The starting design was a 93-residue minibinder against the eukaryotic large ribosomal subunit protein eL30.

Starting design: SYARQAYRRADRAARALRGFRSVDDAKKYAARELNNIYDYYESYMSARLRRRVMRRAFRIVRRMMKRVFPGVPVDGFFDEMFNNMMDDDPDNQ

Target: MVAQKKTKKALENINSRLALVMKSGKYVLGYKQTLKTLRQGKAKLIIIANNTPALRKSEIEYYAMLAKTGVHHYNGNNIELGTACGKYFRVCTLSITDPGDSDIIRSMPSGDATEK

Predicted structure:
Amino acid sequence: MVAQKKTKKALENINSRLALVMKSGKYVLGYKQTLKTLRQGKAKLIIIANNTPALRKSEIEYYAMLAKTGVHHYNGNNIELGTACGKYFRVCTLSITDPGDSDIIRSMPSGDATEK
Amino acid sequence: SYARQAYRRADRAARALRGFRSVDDAKKYAARELNNIYDYYESYMSARLRRRVMRRAFRIVRRMMKRVFPGVPVDGFFDEMFNNMMDDDPDNQ
């Protein structure tokens, strides 16, 4: 109960910050586009849904490490992340290239919600 | 054969759109059904065939969406979803 309440509140905080990125910032959605932004050095933060296949997750983490780009493991599946991005379809990975008015990058890590 | 099954499922999803009153609800339903088609047939098709099949499945559903909600711009939704689906496909070249 307490742990669920903390996780739910942390998800609400990240979701509002994501919504502001989607409105005021720049981003790409999807695996290949995310890797492209890492190779180009444009990625500022990577967000990965919790149901992303382990091999793909590891590959993204490796390229993010080389680019010195943070990776946030979203505490929801690709349907929930898609909804958080304001999409009717599922999103497994996104790359934020410009947070705009959002403090999402500065707020990382923000407690347990930034892991996994 | 699997292609025809996928098109038949897309046609069924498209026909079901006639029962929706809200374009937002219809988009949610269409996205769910197109994802279900992709997930079910993914392992049975090469990446090249998968892309061709899903392009047509999207066209089938999009065409009906435009008939049910005339004047509502839906092409952006379908284009963005298709591009994201193909981008996430590990074997799509």
């Amino acid at each position: 109960m307490v742990a669920q309440k903390k996780t739910k509140k942390a998800l609400e905080n990240i979701n509002s910050r994501l919504a502001l990125v989607m409105k005021s910032g720049k981003y790409v959605l999807g695996y290949k586009q995310t890797l492209k932004t890492l190779r180009q050095g444009k990625a500022k933060l990577i967000i990965i849904a919790n149901n992303t296949p382990a091999l793909r997750k590891s590959e993204i983490e490796y390229y993010a490490m080389l680019a010195k780009t943070g990776v946030h493991h979203y505490n929801g599946n690709n349907i929930e992340l898609g909804t958080a991005c304001g999409k009717y379809f599922r999103v497994c990975t996104l790359s934020i290239t410009d947070p705009g008015d959002s403090d999402i990058i500065r707020s990382m890590p923000s407690g347990d919600a930034t892991e996994k | 054969s699997y292609a025809r099954q996928a098109y038949r499922r897309a046609d069924r999803a498209a026909r079901a759109l006639r029962g929706f009153r809200s374009v937002d609800d219809a988009k949610k339903y269409a996205a769910r059904e197109l994802n279900n088609i992709y997930d079910y047939y993914e392992s049975y098709m090469s990446a090249r065939l998968r892309r061709r099949v899903m392009r047509r499945a999207f066209r089938i559903v999009r065409r009906m969406m435009k008939r049910v909600f005339p004047g509502v711009p839906v092409d952006g939704f379908f284009d963005e979803m298709f591009n994201n689906m193909m981008d996430d496909d590990p074997d799509n070249q």

The binder sat on the target through its second and fourth helices. Its D24, K27, K28 and F77 surrounded target Y88, while its A31, E80, M81 and N84 lay against target F89. Salt bridges joined binder D39 to target R90 and binder E80 to target K87. Further along, binder D87 hydrogen-bonded to the backbone of target Y31, K32 and Q33.

All structures and binding effects described here were predicted by computation, not measured in a laboratory. Each trial was compared with the baseline, the best design up to that point.

## Trial 1: D39E

With D39E in the second helix, predicted binding was greatly reduced. Glutamate kept the salt bridge to target R90, but binder N35 lost its hydrogen bond to that arginine. The extra methylene may have disturbed the local geometry, though the contacts hardly explained so large a loss. D39 stayed.

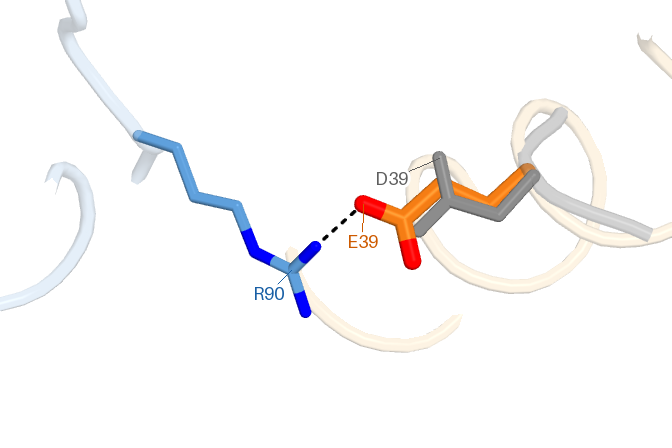
D39E beside target R90, with the old side chain gray, the new one orange and target residues blue. Only one of the repeated predictions is pictured each time, with dashes for its possible hydrogen bonds; some don't hold up in repeat predictions, and the text doesn't count them.

## Trial 2: A31Y and Y38R

Together, A31Y and Y38R were predicted to be very harmful and were dropped. These second-helix positions had rested on target F89 and grazed target R90, respectively. The variant could not be placed reliably, so crowding by tyrosine or repulsion between arginines remained conjecture.

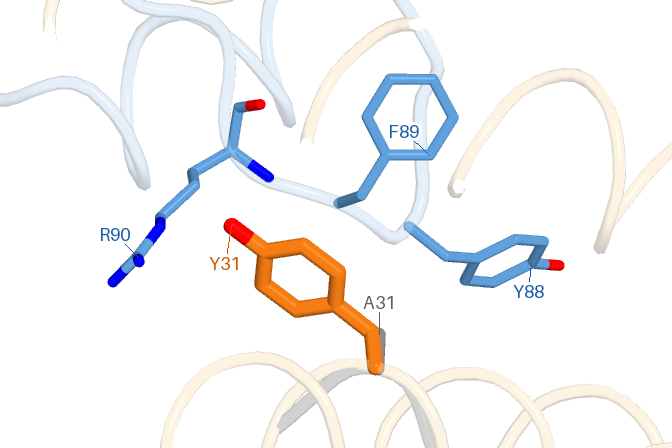
A31Y laid onto the earlier design's pose, with target Y88, F89 and R90.

## Trial 3: D87E and P90D

D87E in the fourth helix and P90D in the following loop made the design far less likely to bind, by the model. Binder D87 had bonded to the target backbone, while P90 only brushed target R56. No dependable pose emerged to separate the effect of a longer acid from that of losing proline's rigidity. Neither was kept.

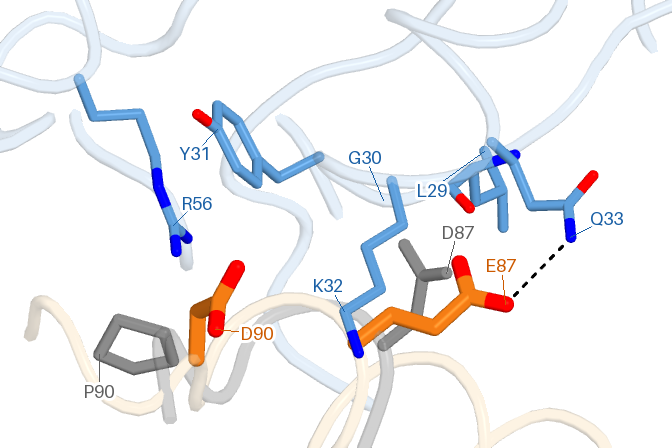
D87E and P90D with target Y31, K32, Q33 and R56.

## Trial 4: E80L

The fourth-helix mutation E80L was expected to give a much weaker binder and was discarded. Leucine still lay against target K87 and F89 and also reached L29, but it could not form the salt bridge to K87. Added hydrophobic contact apparently did not make up for the missing charge.

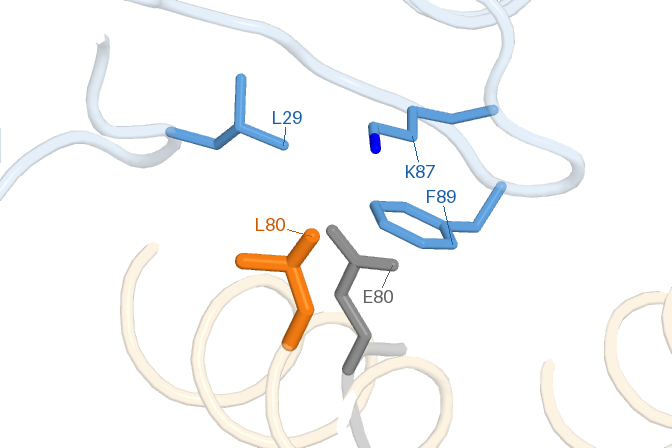
E80L among target L29, K87 and F89.

## Trial 5: D89N

D89N, in the binder's terminal loop, sharply reduced predicted binding and was rejected. Both residues only skimmed target R56. Binder P90 gained contact with that arginine, but backbone hydrogen bonds were lost between binder D87 and target Y31, and binder N92 and target K32. The effect may therefore have been indirect, through a shifted loop.

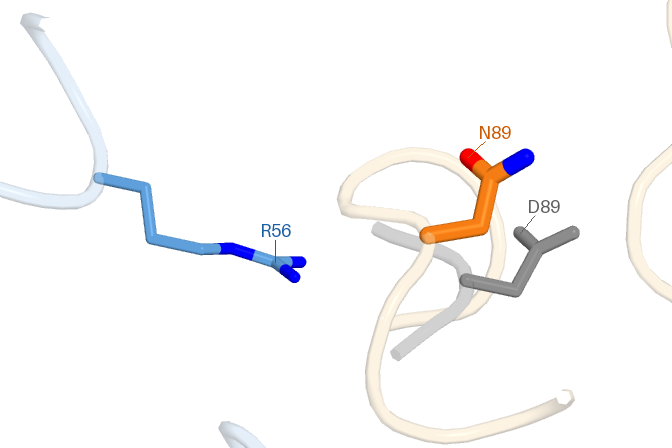
D89N near target R56.

## Trial 6: K27L and D88Q

Pairing K27L with D88Q was predicted to be highly harmful, so the baseline stood. Binder K27 had leaned on target Y88, and binder D88 had hydrogen-bonded to the backbone of target Y31. Without a trustworthy pose, the loss could not be traced to either site.

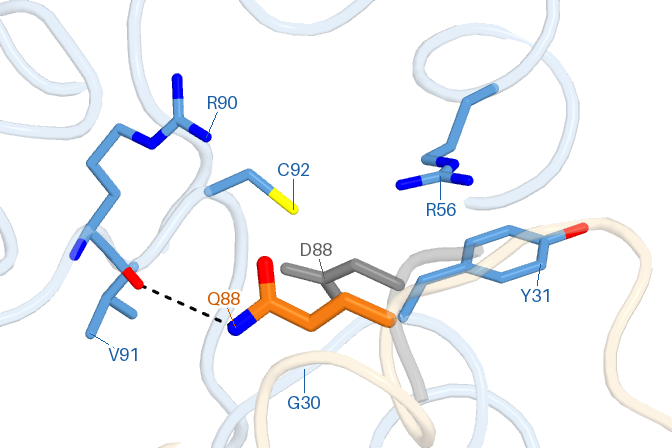
D88Q with target G30, Y31, R56 and C92.

## Trial 7: E80W

E80W left the design much less likely to bind, by the model, and was set aside. Tryptophan could not replace the salt bridge to target K87, and its bulk may have fitted poorly beside target F89. The modelled complex was too uncertain to confirm this.

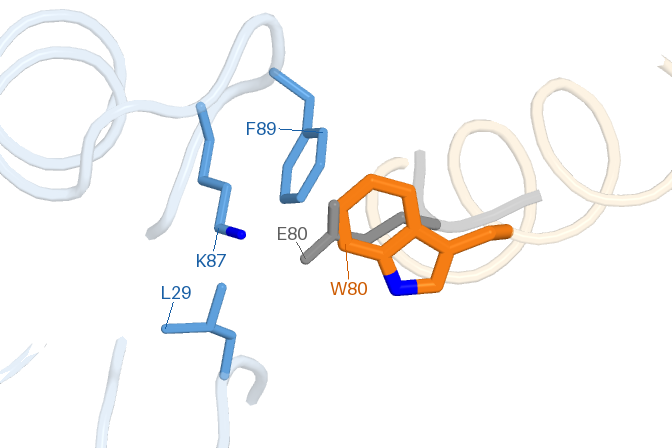
E80W with target L29, K87 and F89.

## Trial 8: K27Q and D87N

Predicted binding was reduced by K27Q with D87N, and neither was retained. Binder Q27 still touched target Y88. Binder N87 stayed against target G30 and K32, but the side-chain hydrogen bonds to the target backbone gave way to a bond between backbones at K32. That seemed the likelier cause, although the mutations were not separated.

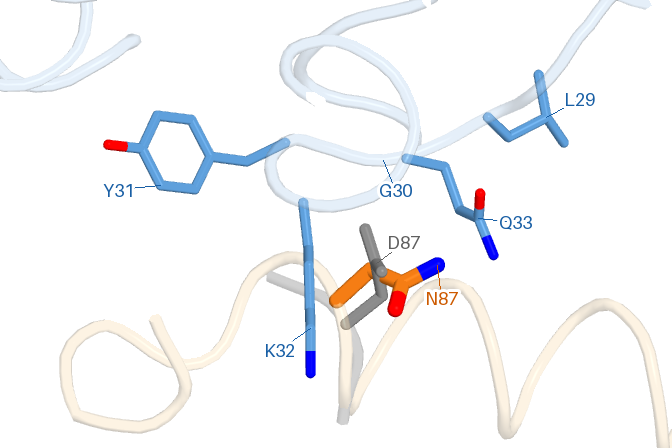
D87N beside target G30, Y31, K32 and Q33.

## Trial 9: D24F and D88E

The design carrying D24F and D88E was expected to be a far weaker binder and went no further. Binder F24 lost aspartate's hydrogen bond to target Y88 and scarcely met the ring. Binder E88 bonded to the backbone of target C92 instead of Y31, and binder R51 came near the like-charged target K32. Any of these shifts could have contributed.

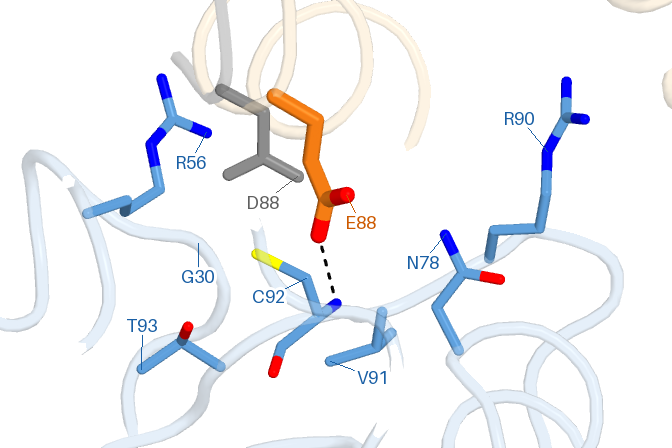
D88E with target R56, R90, V91 and C92.

## Trial 10: D89E

The loop mutation D89E was predicted to be harmful, and D89 remained. Glutamate made only glancing contact with target K32 and R56, while binder N92 lost its backbone hydrogen bond to K32. D89N had lost that bond too, suggesting that both length and charge mattered to the loop's position.

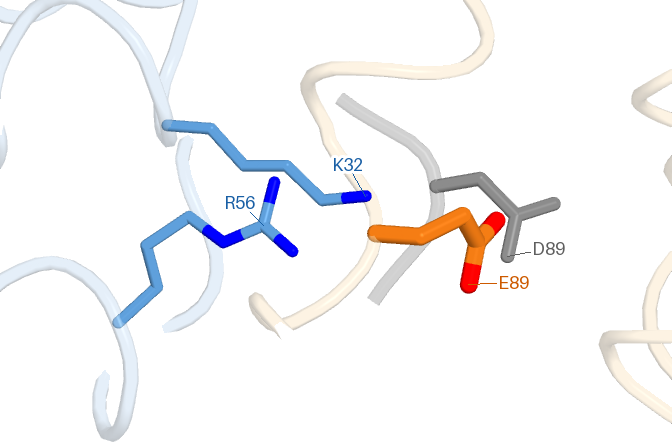
D89E near target K32 and R56.

## Trial 11: F77N

F77N, in the fourth helix, reduced predicted binding and was not adopted. Phenylalanine had pressed against target Y88, whereas asparagine hardly reached target F89. Neighbouring contacts were both gained and lost, but a small polar group probably covered this aromatic patch less well.

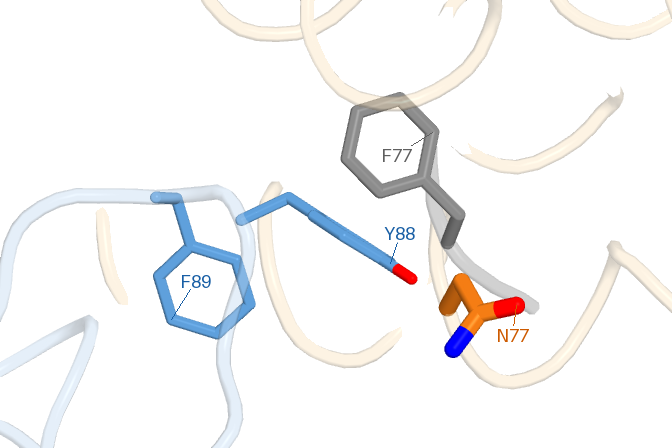
F77N beside target Y88 and F89.

## Trial 12: A31G

By the model, A31G made the design less likely to bind, so alanine stayed. Its methyl group had rested on target F89, while glycine merely grazed target Y88. Besides removing that contact, glycine may have loosened the second helix.

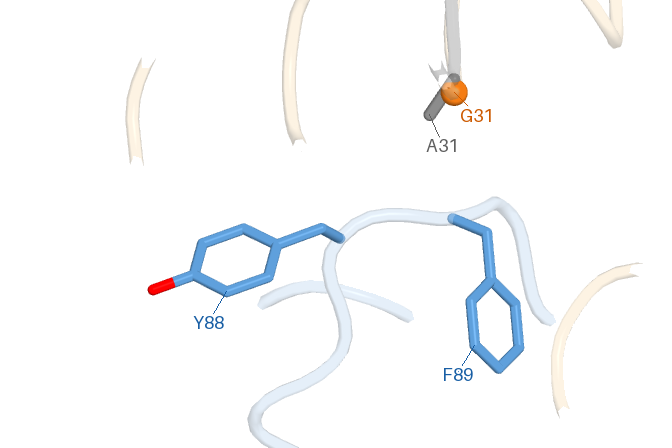
A31G with target Y88 and F89.

## Trial 13: E80R

E80R was predicted to be severely harmful and was discarded. It placed a positive charge where glutamate had paired with target K87. No reliable pose was obtained, but alongside E80L and E80W, the result pointed to a need for the negative charge.

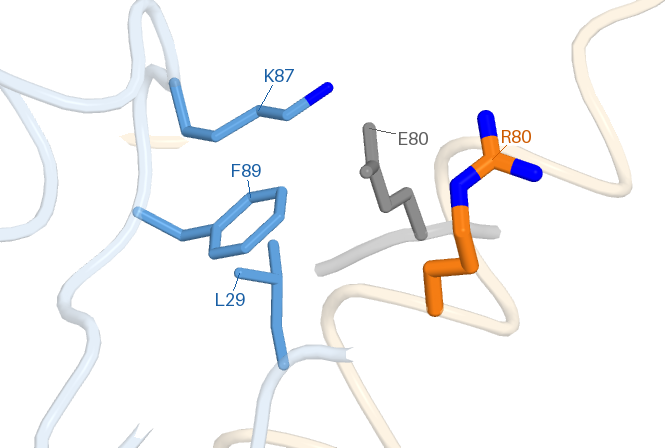
E80R with target L29, K87 and F89.

## Trial 14: M81F

With M81F in the fourth helix, predicted binding was improved. Phenylalanine lay against target F89 as methionine had, and binder D87 gained contact with target Q33. A rigid aromatic ring plausibly matched the target's ring better than a flexible chain did. This design became the baseline.

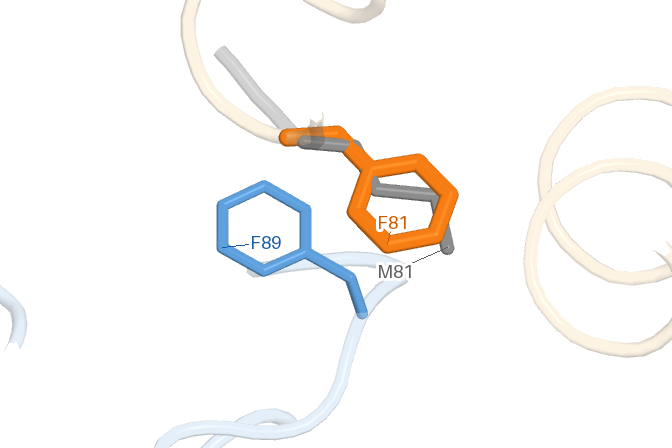
M81F beside target F89.

## Trial 15: K28R and D87S

Adding K28R and D87S was expected to give a stronger binder. Binder R28 kept lysine's contact with target Y88. Binder S87 preserved the hydrogen bonds to the backbone of target Y31, K32 and Q33 and added one between backbones at K32, suggesting that a small hydroxyl could stand in for the acid. Binder E80 also gained a hydrogen bond to target Y27, and both E80 and N84 reached target L29. Neither mutation could be credited alone, and both joined M81F in the baseline.

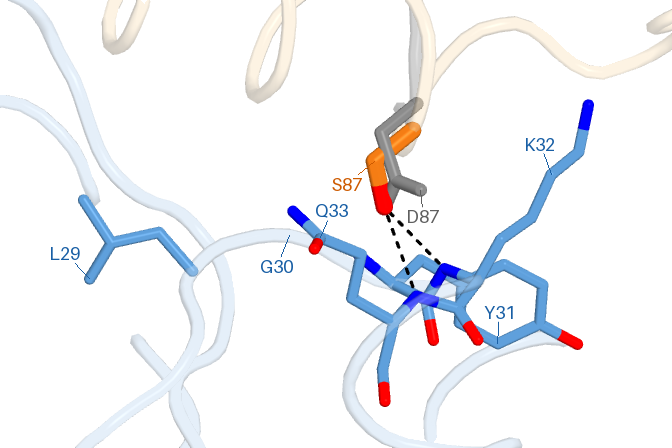
D87S beside target G30, Y31, K32 and Q33.

## Trial 16: N35Y

N35Y, in the second helix, greatly reduced predicted binding and was not kept. Asparagine had lain against target R90, and tyrosine added a hydrogen bond to its backbone and contact with target F89. However, binder A31 came off target F89, binder N84 left target L29, and binder D89 lost a backbone hydrogen bond to target K32. The large ring may have made room by displacing other contacts.

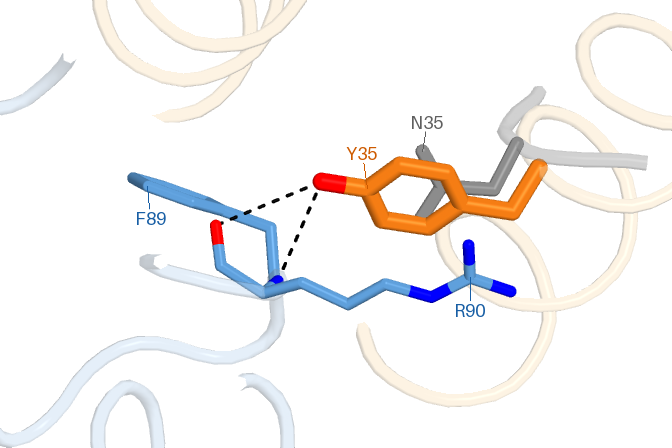
N35Y with target F89 and R90.

## The final design and the target's preferences

The best design carried K28R, M81F and D87S: SYARQAYRRADRAARALRGFRSVDDAKRYAARELNNIYDYYESYMSARLRRRVMRRAFRIVRRMMKRVFPGVPVDGFFDEFFNNMMSDDPDNQ

Its predicted binding was greatly improved over the start, and its interface was modelled with confidence.

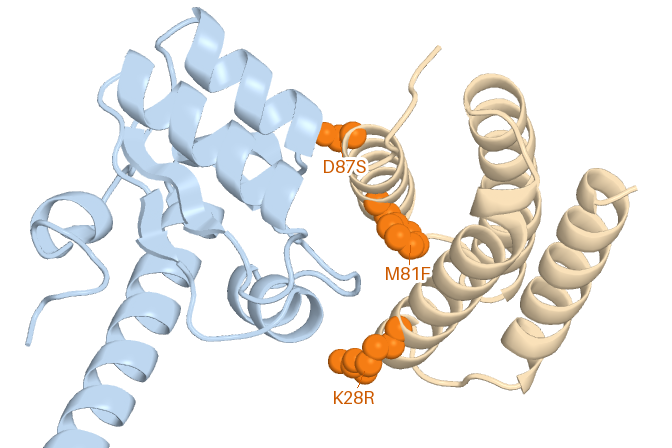
The final complex, with the target pale blue, the binder pale orange and the side chains changed by K28R, M81F and D87S as orange spheres.

The predictions favored covering target Y88 and F89 with aromatic binder residues at 77 and 81, supported by alanine at 31 and a long basic side chain at 28. They also favored specific acids opposite the flanking charges: binder E80 for target K87 and binder D39 for target R90. The target backbone from Y31 to Q33 appeared best served by short hydrogen-bonding side chains, serine or aspartate at binder 87 and aspartate at 88, although those positions, like 28, were only changed in pairs.

The predictions argued against removing the charge at binder 80, lengthening the acids at 39 or 89, neutralizing 89, and placing glycine at 31, asparagine at 77 or a bulky tyrosine at 35.